# Reading a minibinder interface on an EthD domain

The target is an EthD domain-containing protein. A 64-residue minibinder covers an exposed edge of its β-sheet, together with the neighbouring loops and a helical stretch that carries arginines.

Target sequence: MVDAAPADVLLAWFTWPAEGQPAPDLPALAAAGVHAVYRAVDGSDARAYARPGADAQAIAQLLPGAVLLRLQSLMQRDGASAEADAPFHYVVATDVVPEHEADFNAWYETEHAPGLAAVPGTVHAARYRSSDAERGSLPRYHACYDLQSPDGLTSAPWLAVRATDWSSRVRPQFRNTHRTMYRRVAGLRSTS

Starting binder sequence: MKYEYEIERGPRGWVLKIKREGEKEWRSYGKLLPPNFDKLTEEEYEKLKEKFVKEAIKDIELFN

Computed backbone of the complex, before any changes:
């Protein structure tokens, strides 16, 4: 067994049940180790995050059809608004042209994720990598931002980070890119 | 500005390949699709495709 780092997560990437079907069983998911559930604002998909030692089999049974991915943490960083509640979770999940992968990772780690974390309204920034064996056709890298509001994405500070010369060289090398704003599903950790 | 694109249904959603006129390299995007995707009418399906392509174009145009 390979030890997981403390900031690693188990991701269940799934589609929210259709109207008229049972909603996900949040108490059971919490018992299995899930600590956050997010639903895409546009209805495309959903994410459940669990501690790395969580009961993956139980989660898979509770979320039929979910893809379970063990995400290795590459970066964790408190944002400018770290003390605030973050009802939104923005994810850029992407592959990158292999010849540019080292530059992509250097850019994300040293300039881009720190820059976006420093934008007012960013509560936390995290980067992850999934293994090729587990992901199939899904993206290798996940950049995640916990946000006070989706409006931060159109703010001048956010756009300025995206507009740097380095960003302009790296962004064209993204492949298989999924950009999704999620809203946190309430009630997961509350059993009152 | 003019774009060439192809959109295909993959196992879990769409895969879009798109290229701006004059560029050599194709970019690609993915989107997981909502529940009951298999039951969409042709009209509903086409509207979702059109929205996804527009989103991708906006993303490309934010790059310098």
């Amino acid at each position: 067994m390979v030890d997981a780092a403390p900031a690693d997560v188990l991701l269940a990437w799934f589609t929210w049940p259709a109207e008229g079907q049972p909603a996900p069983d949040l108490p059971a998911l919490a018992a299995a180790g899930v600590h956050a559930v997010y639903r895409a604002v546009d209805g495309s998909d959903a994410r459940a995050y669990a501690r790395p030692g969580a009961d993956a089999q139980a989660i898979a049974q509770l979320l039929p059809g979910a893809v379970l991915l063990r995400l290795q943490s590459l970066m964790q960083r408190d944002g400018a608004s770290a003390e605030a509640d973050a009802p939104f979770h923005y994810v850029v999940a992407t592959d990158v042209v292999p010849e540019h992968e080292a530059d992509f990772n250097a850019w994300y780690e040293t300039e881009h994720a720190p820059g976006l974390a420093a934008v007012p309204g960013t509560v936390h920034a995290a980067r992850y990598r999934s293994s090729d064996a587990e992901r199939g056709s899904l993206p290798r890298y996940h950049a995640c931002y916990d946000l006070q509001s989706p409006d931060g994405l159109t703010s001048a500070p956010w756009l300025a980070v995206r507009a740097t010369d380095w960003s302009s060289r790296v962004r064209p090398q993204f492949r298989n890119t999924h950009r999704t704003m999620y809203r946190r599903v309430a009630g997961l950790r509350s059993t009152s | 500005m003019k774009y060439e694109y192809e959109i295909e249904r993959g196992p879990r959603g769409w895969v879009l390949k798109i290229k701006r006129e004059g560029e050599k390299e194709w970019r690609s995007y993915g989107k997981l699709l909502p529940p009951n995707f298999d039951k969409l009418t042709e009209e509903e399906y086409e509207k979702l495709k059109e929205k996804f392509v527009k989103e991708a174009i906006k993303d490309i145009e934010l790059f310098n």

All structures and outcomes here are computed predictions, with no experimental check. Each mutant is made from, and compared with, the baseline, meaning the best design so far.

## The paired strand and the helix beside it

The first mutant has lysine in place of Ser28 and glutamate in place of Asp59. Binder Ser28 hydrogen-bonds to the backbone of target Asn176 and Thr177, while binder Asp59 forms salt bridges with target Arg162 and Arg179. The result is a large predicted loss. No reliable binding arrangement emerges, and either edit could be responsible.

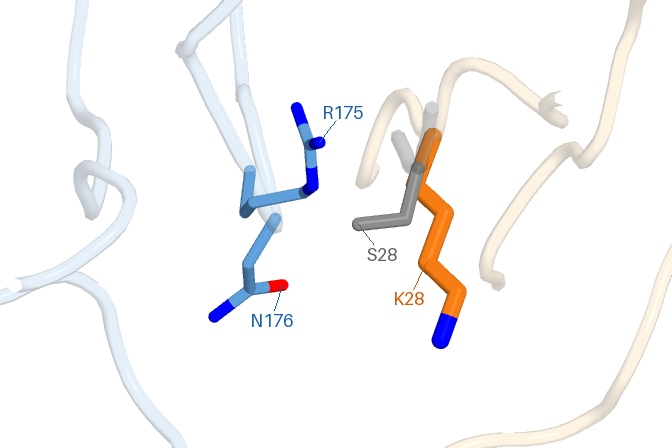
Lysine (orange) in place of Ser28 (gray), with target Arg175 and Asn176 (blue). Dashes in these pictures mark polar contacts in a single prediction; some don't hold up in repeat predictions, and the text doesn't count them.

Next comes methionine in place of Leu33, a binder loop residue that only grazes target Thr15 and Ser44. The edit is predicted to be neutral and is not kept. Met33 makes a backbone hydrogen bond to Thr15, but its side chain seems to matter little.

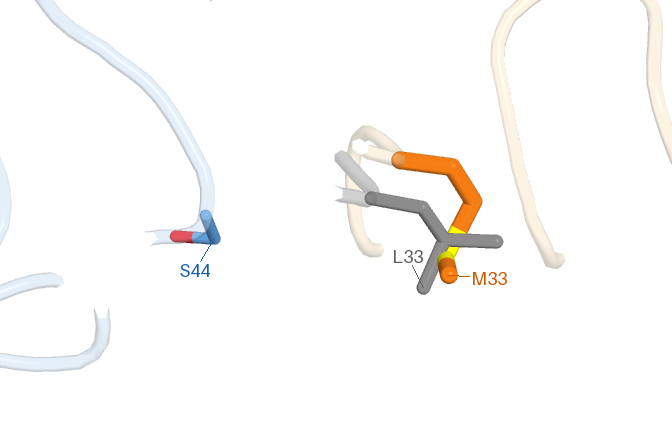
Methionine in place of Leu33, with target Ser44.

Another mutant combines tyrosine in place of Arg27 with aspartate in place of Leu32. Binder Arg27 rests against target Pro172, and Leu32 against target Trp13, Asp45 and His178. Together they are predicted to destabilize the complex greatly, leaving its geometry uncertain. A carboxylate beside Asp45 could be repelled, though the two edits cannot be separated.

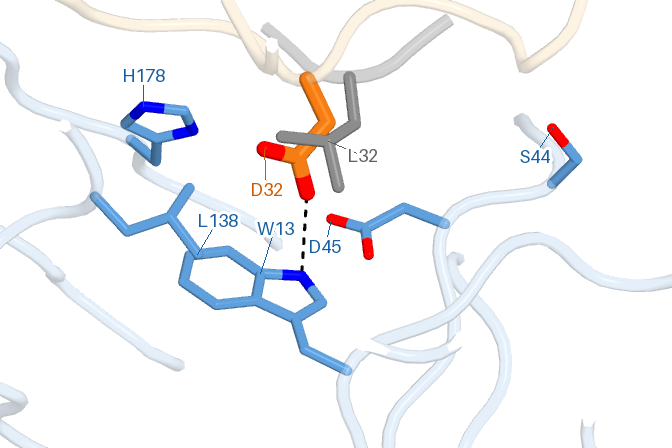
Aspartate in place of Leu32, with target Trp13, Asp45 and His178.

Alanine in place of Leu32 changes that same contact with target Trp13, Asp45 and His178 on its own. It is predicted to be deleterious. Ala32 reaches only Asp45, and although binder Arg12 picks up contacts with target Trp13 and Phe14, a methyl group probably leaves too much of the site unfilled.

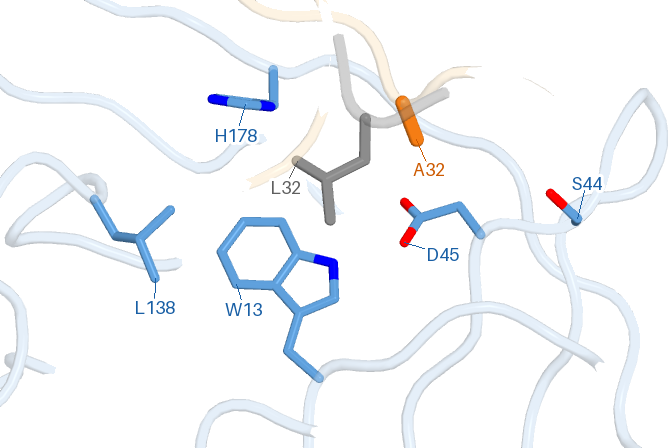
Alanine in place of Leu32, with target Trp13, Asp45 and His178.

On the binder's helix, tyrosine in place of Asp59 changes the partner of target Arg162 and Arg179. A large predicted loss follows, with no dependable placement of the binder. A bulky, uncharged ring is presumably a poor substitute for a carboxylate beside arginines.

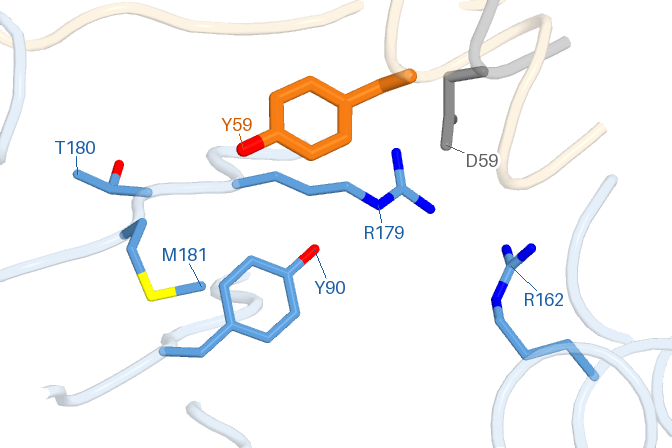
Tyrosine in place of Asp59, with target Arg162 and Arg179.

Back on the strand, lysine in place of Leu32 puts a long, charged side chain where leucine meets target Trp13, Asp45 and His178. This is predicted to destabilize the complex. Lys32 touches Trp13 and Asp45 but misses His178 and forms no salt bridge. Together with the alanine result, this suggests that the site prefers nonpolar bulk.

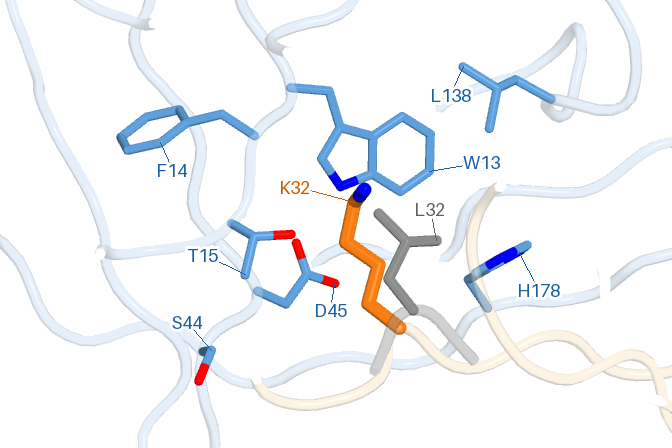
Lysine in place of Leu32, with target Trp13, Asp45 and His178.

Histidine in place of Ser28 alters a residue whose backbone pairs with target Asn176 and Thr177. The outcome is a predicted loss. His28 leans on target Arg175 and keeps its bonds to Thr177 but not Asn176. The binder shifts, and its Trp26, Arg27 and Lys31 lose contacts, so the ring may be too large for close strand pairing.

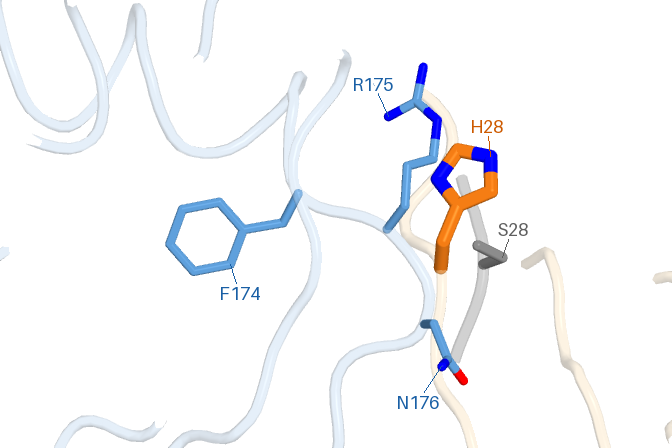
Histidine in place of Ser28, with target Phe174, Arg175 and Asn176.

Further along comes phenylalanine in place of Gly30, which meets target Thr177 and His178 through backbone hydrogen bonds alone. This edit is predicted to be beneficial, and the mutant becomes the baseline. Phe30 keeps those bonds and nestles against target Trp13, Leu138, Pro139, Asn176 and His178. The binder shifts and gives up its salt bridges to target Asp42 and Arg162, a cost that filling this largely nonpolar pocket apparently outweighs.

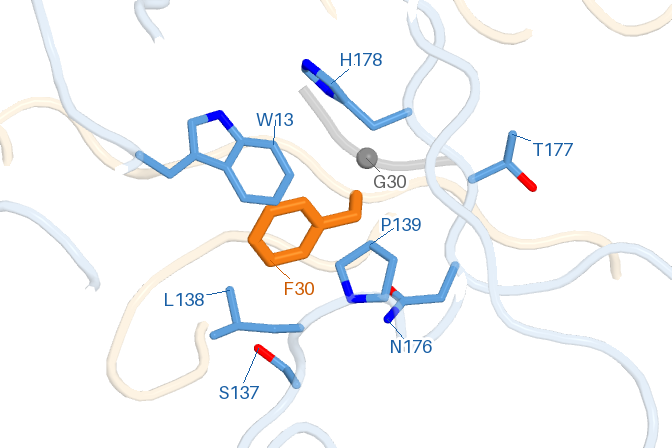
Phenylalanine in place of Gly30, with target Trp13, Leu138, Pro139, Asn176 and His178.

## The flanking loop, the C-terminus and the strand

Threonine in place of Pro34 changes a binder loop residue that just brushes target Thr15. It is predicted to be deleterious. Thr34 only skims Thr15 and Ser44, while binder Phe63 rearranges its contacts with the target's arginines. The local contacts offer no clear explanation, though proline's stiffness may help hold the loop.

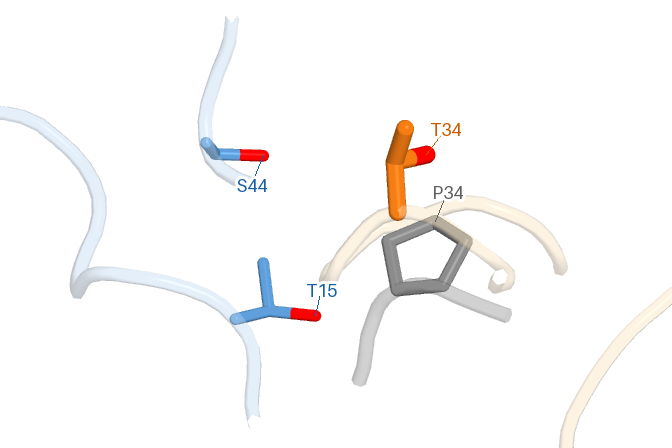
Threonine in place of Pro34, with target Thr15 and Ser44.

Near the binder's C-terminus, the next edit is lysine in place of Phe63, which lies against target Arg162 and Arg179 and hydrogen-bonds through its backbone to Arg162 and Arg171. No real change is predicted, and phenylalanine stays. Lys63 retains only the bond to Arg171, but binder Asn64 gains one to Arg162, which may compensate.

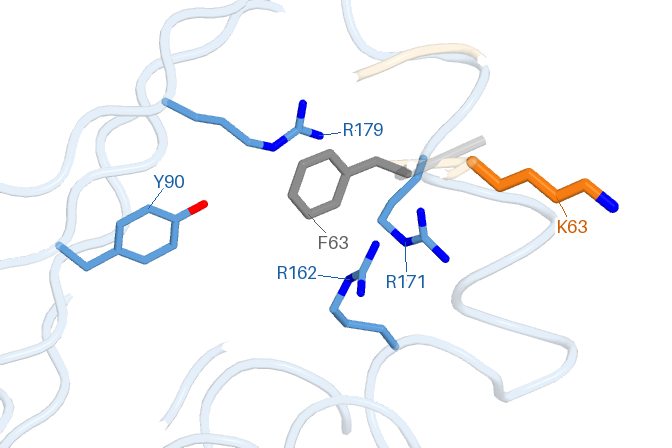
Lysine in place of Phe63, with target Arg162, Arg171 and Arg179.

With glutamine in place of Phe30, an amide replaces the ring among target Trp13, Leu138, Pro139, Asn176 and His178. The predicted loss is large, and the binder finds no convincing position. Since glycine was tolerated here, the likely trouble goes beyond lost packing to the cost of burying a polar group.

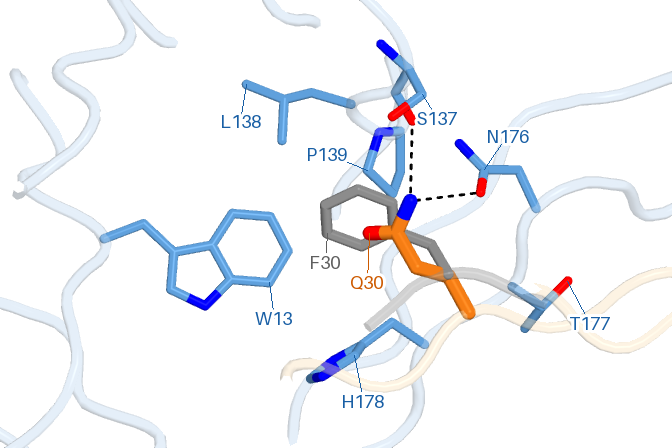
Glutamine in place of Phe30, with target Trp13, Leu138 and Pro139.

The next mutant carries aspartate in place of Glu23 and tyrosine in place of Asn64. Binder Glu23 has no lasting contact with the target, and Asn64 lightly touches target Arg171 and Pro172. The pair is predicted to stabilize the complex, and both edits enter the baseline. Asp23 stays clear of the target, whereas Tyr64 lies against Arg171 and Pro172 and hydrogen-bonds to target Arg179 and the Arg171 backbone. These contacts offer a plausible reason, but neither edit is tested alone.

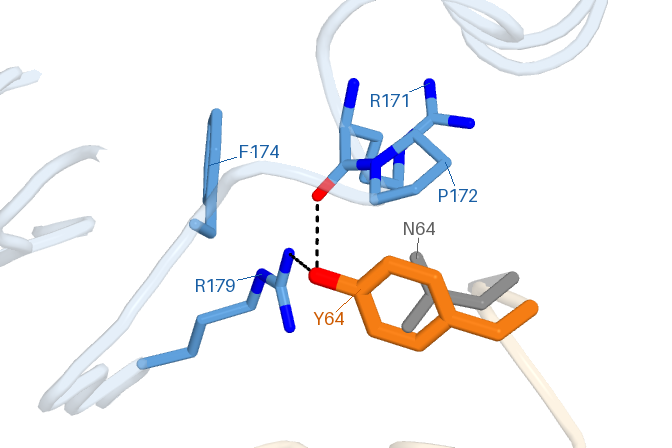
Tyrosine in place of Asn64, with target Arg171, Pro172 and Arg179.

Two strand edits follow together: aspartate in place of Ser28, which pairs with target Asn176 and Thr177, and leucine in place of Phe30, which fills the pocket by target Trp13. They are predicted to be strongly deleterious. Asp28 preserves the pairing and touches target Arg175, while Leu30 packs only against target Pro139 and loses the backbone bond to His178. An underfilled pocket is one possible cause, but the aspartate may contribute.

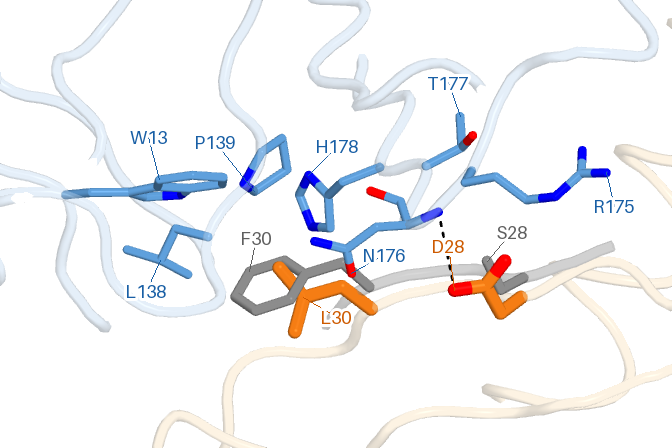
Leucine in place of Phe30 and aspartate in place of Ser28, with target Trp13, Pro139, Arg175 and Asn176.

## The helix face and its neighbours

Lysine in place of Glu55 reverses the charge of a binder helix residue with no persistent target contact. This brings a predicted gain, and the mutant becomes the baseline. Lys55 forms a salt bridge with target Asp42 and hydrogen-bonds to target Thr180 and the Arg179 backbone. Binder Tyr64 loses its bond to Arg179, and Phe30 its packing with His178, but giving Asp42 a positive partner seems worth more.

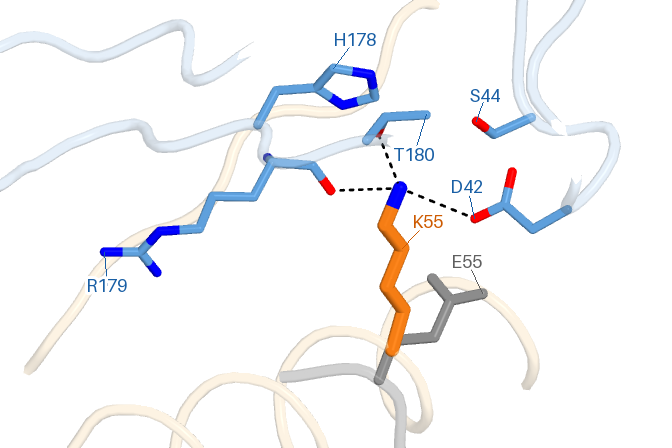
Lysine in place of Glu55, with target Asp42, Arg179 and Thr180.

Tyrosine in place of Asp59 returns on this baseline, where the aspartate packs and forms a salt bridge with target Arg179. The edit is predicted to destabilize the complex severely. Tyr59 still touches Arg179 but cannot pair charges with it, and binder Leu62, Phe63 and Tyr64 lose contacts with target Arg162 and Arg171. The aspartate may therefore anchor this whole end of the helix.

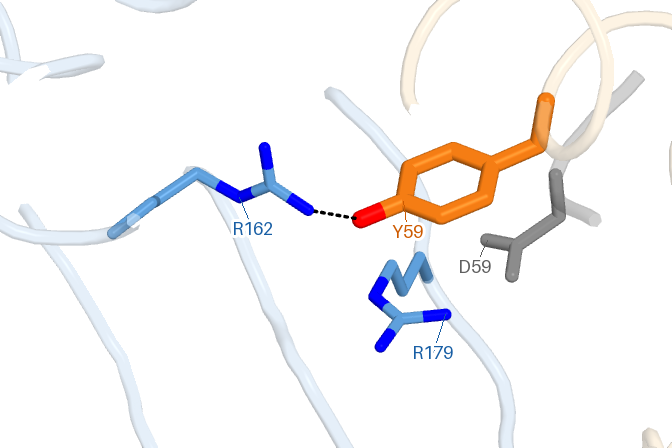
Tyrosine in place of Asp59, with target Arg162 and Arg179.

Another mutant has tyrosine in place of Phe30 and leucine in place of Lys55. Binder Phe30 occupies the pocket by target Trp13 and Ser137, and Lys55 engages target Asp42, Arg179 and Thr180. The combination gives a predicted loss. Tyr30 keeps the ring's contacts except with Ser137, while Leu55 makes no stable contact and binder Lys51 loses its bond to the Asp42 backbone. The missing polar network is a likely cause, although the added hydroxyl cannot be ruled out.

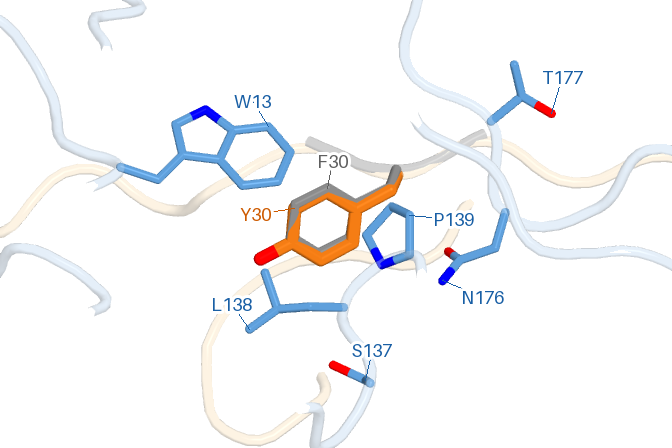
Tyrosine in place of Phe30, with target Trp13, Ser137, Leu138 and Pro139.

Glutamate in place of Lys55 comes with threonine in place of Tyr64, changing the binder's contacts with target Asp42, Arg179 and Thr180 and with target Arg171 and Pro172, respectively. This mutant is predicted to be highly deleterious. Neither new residue holds on to the target, and binder Pro34, Lys51 and Leu62 also lose contacts. The glutamate undoes an earlier predicted gain, but the threonine's share is unknown.

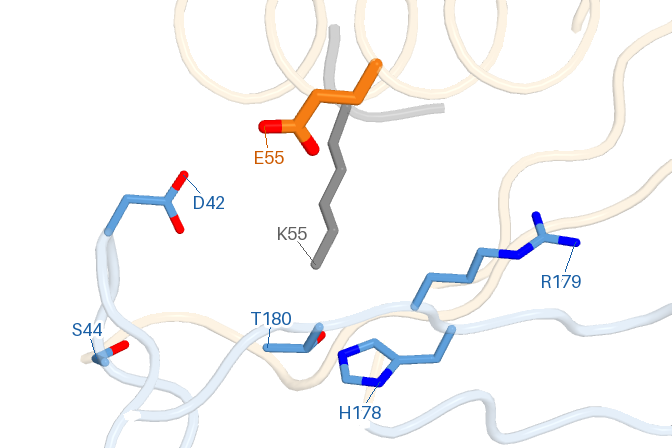
Glutamate in place of Lys55, with target Asp42, Arg179 and Thr180.

## What the target wants from a binder

The best design carries Asp23, Phe30, Lys55 and Tyr64. It shows a large predicted gain over the start, and its interface is modelled with confidence.

Best binder sequence: MKYEYEIERGPRGWVLKIKREGDKEWRSYFKLLPPNFDKLTEEEYEKLKEKFVKKAIKDIELFY

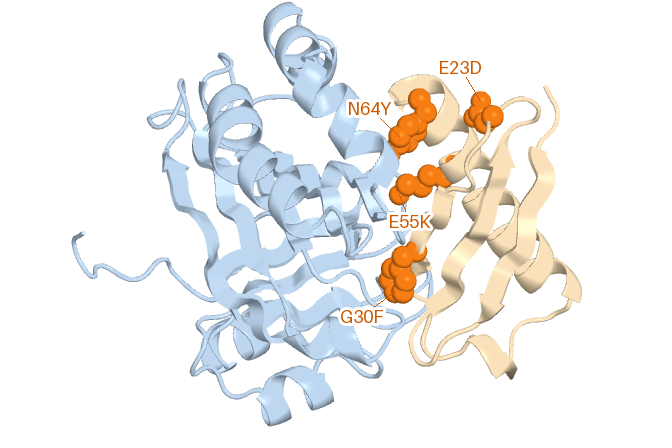
The whole final complex, with the target in pale blue, the binder in pale orange and the side chains that differ from the start as orange spheres.

The predictions favor a binder strand whose backbone pairs with target Asn176 to His178. Along it, they favor a small serine at 28, phenylalanine at 30 for the pocket of target Trp13, Leu138 and Pro139, and leucine at 32 against target Trp13, Phe14 and Val67. Proline is preferred at 34 in the following loop.

On the binder's helix, they favor complementary charges: Lys55 for target Asp42 and Asp59 for target Arg179. Tyr64 against target Arg171 and Pro172 looks useful, though its effect is never isolated, and binder positions 33 and 63 tolerate the one substitution tried at each.

The predictions argue against histidine at 28, a polar amide at 30, a very small or charged side chain at 32, an acid at 55 and tyrosine at 59.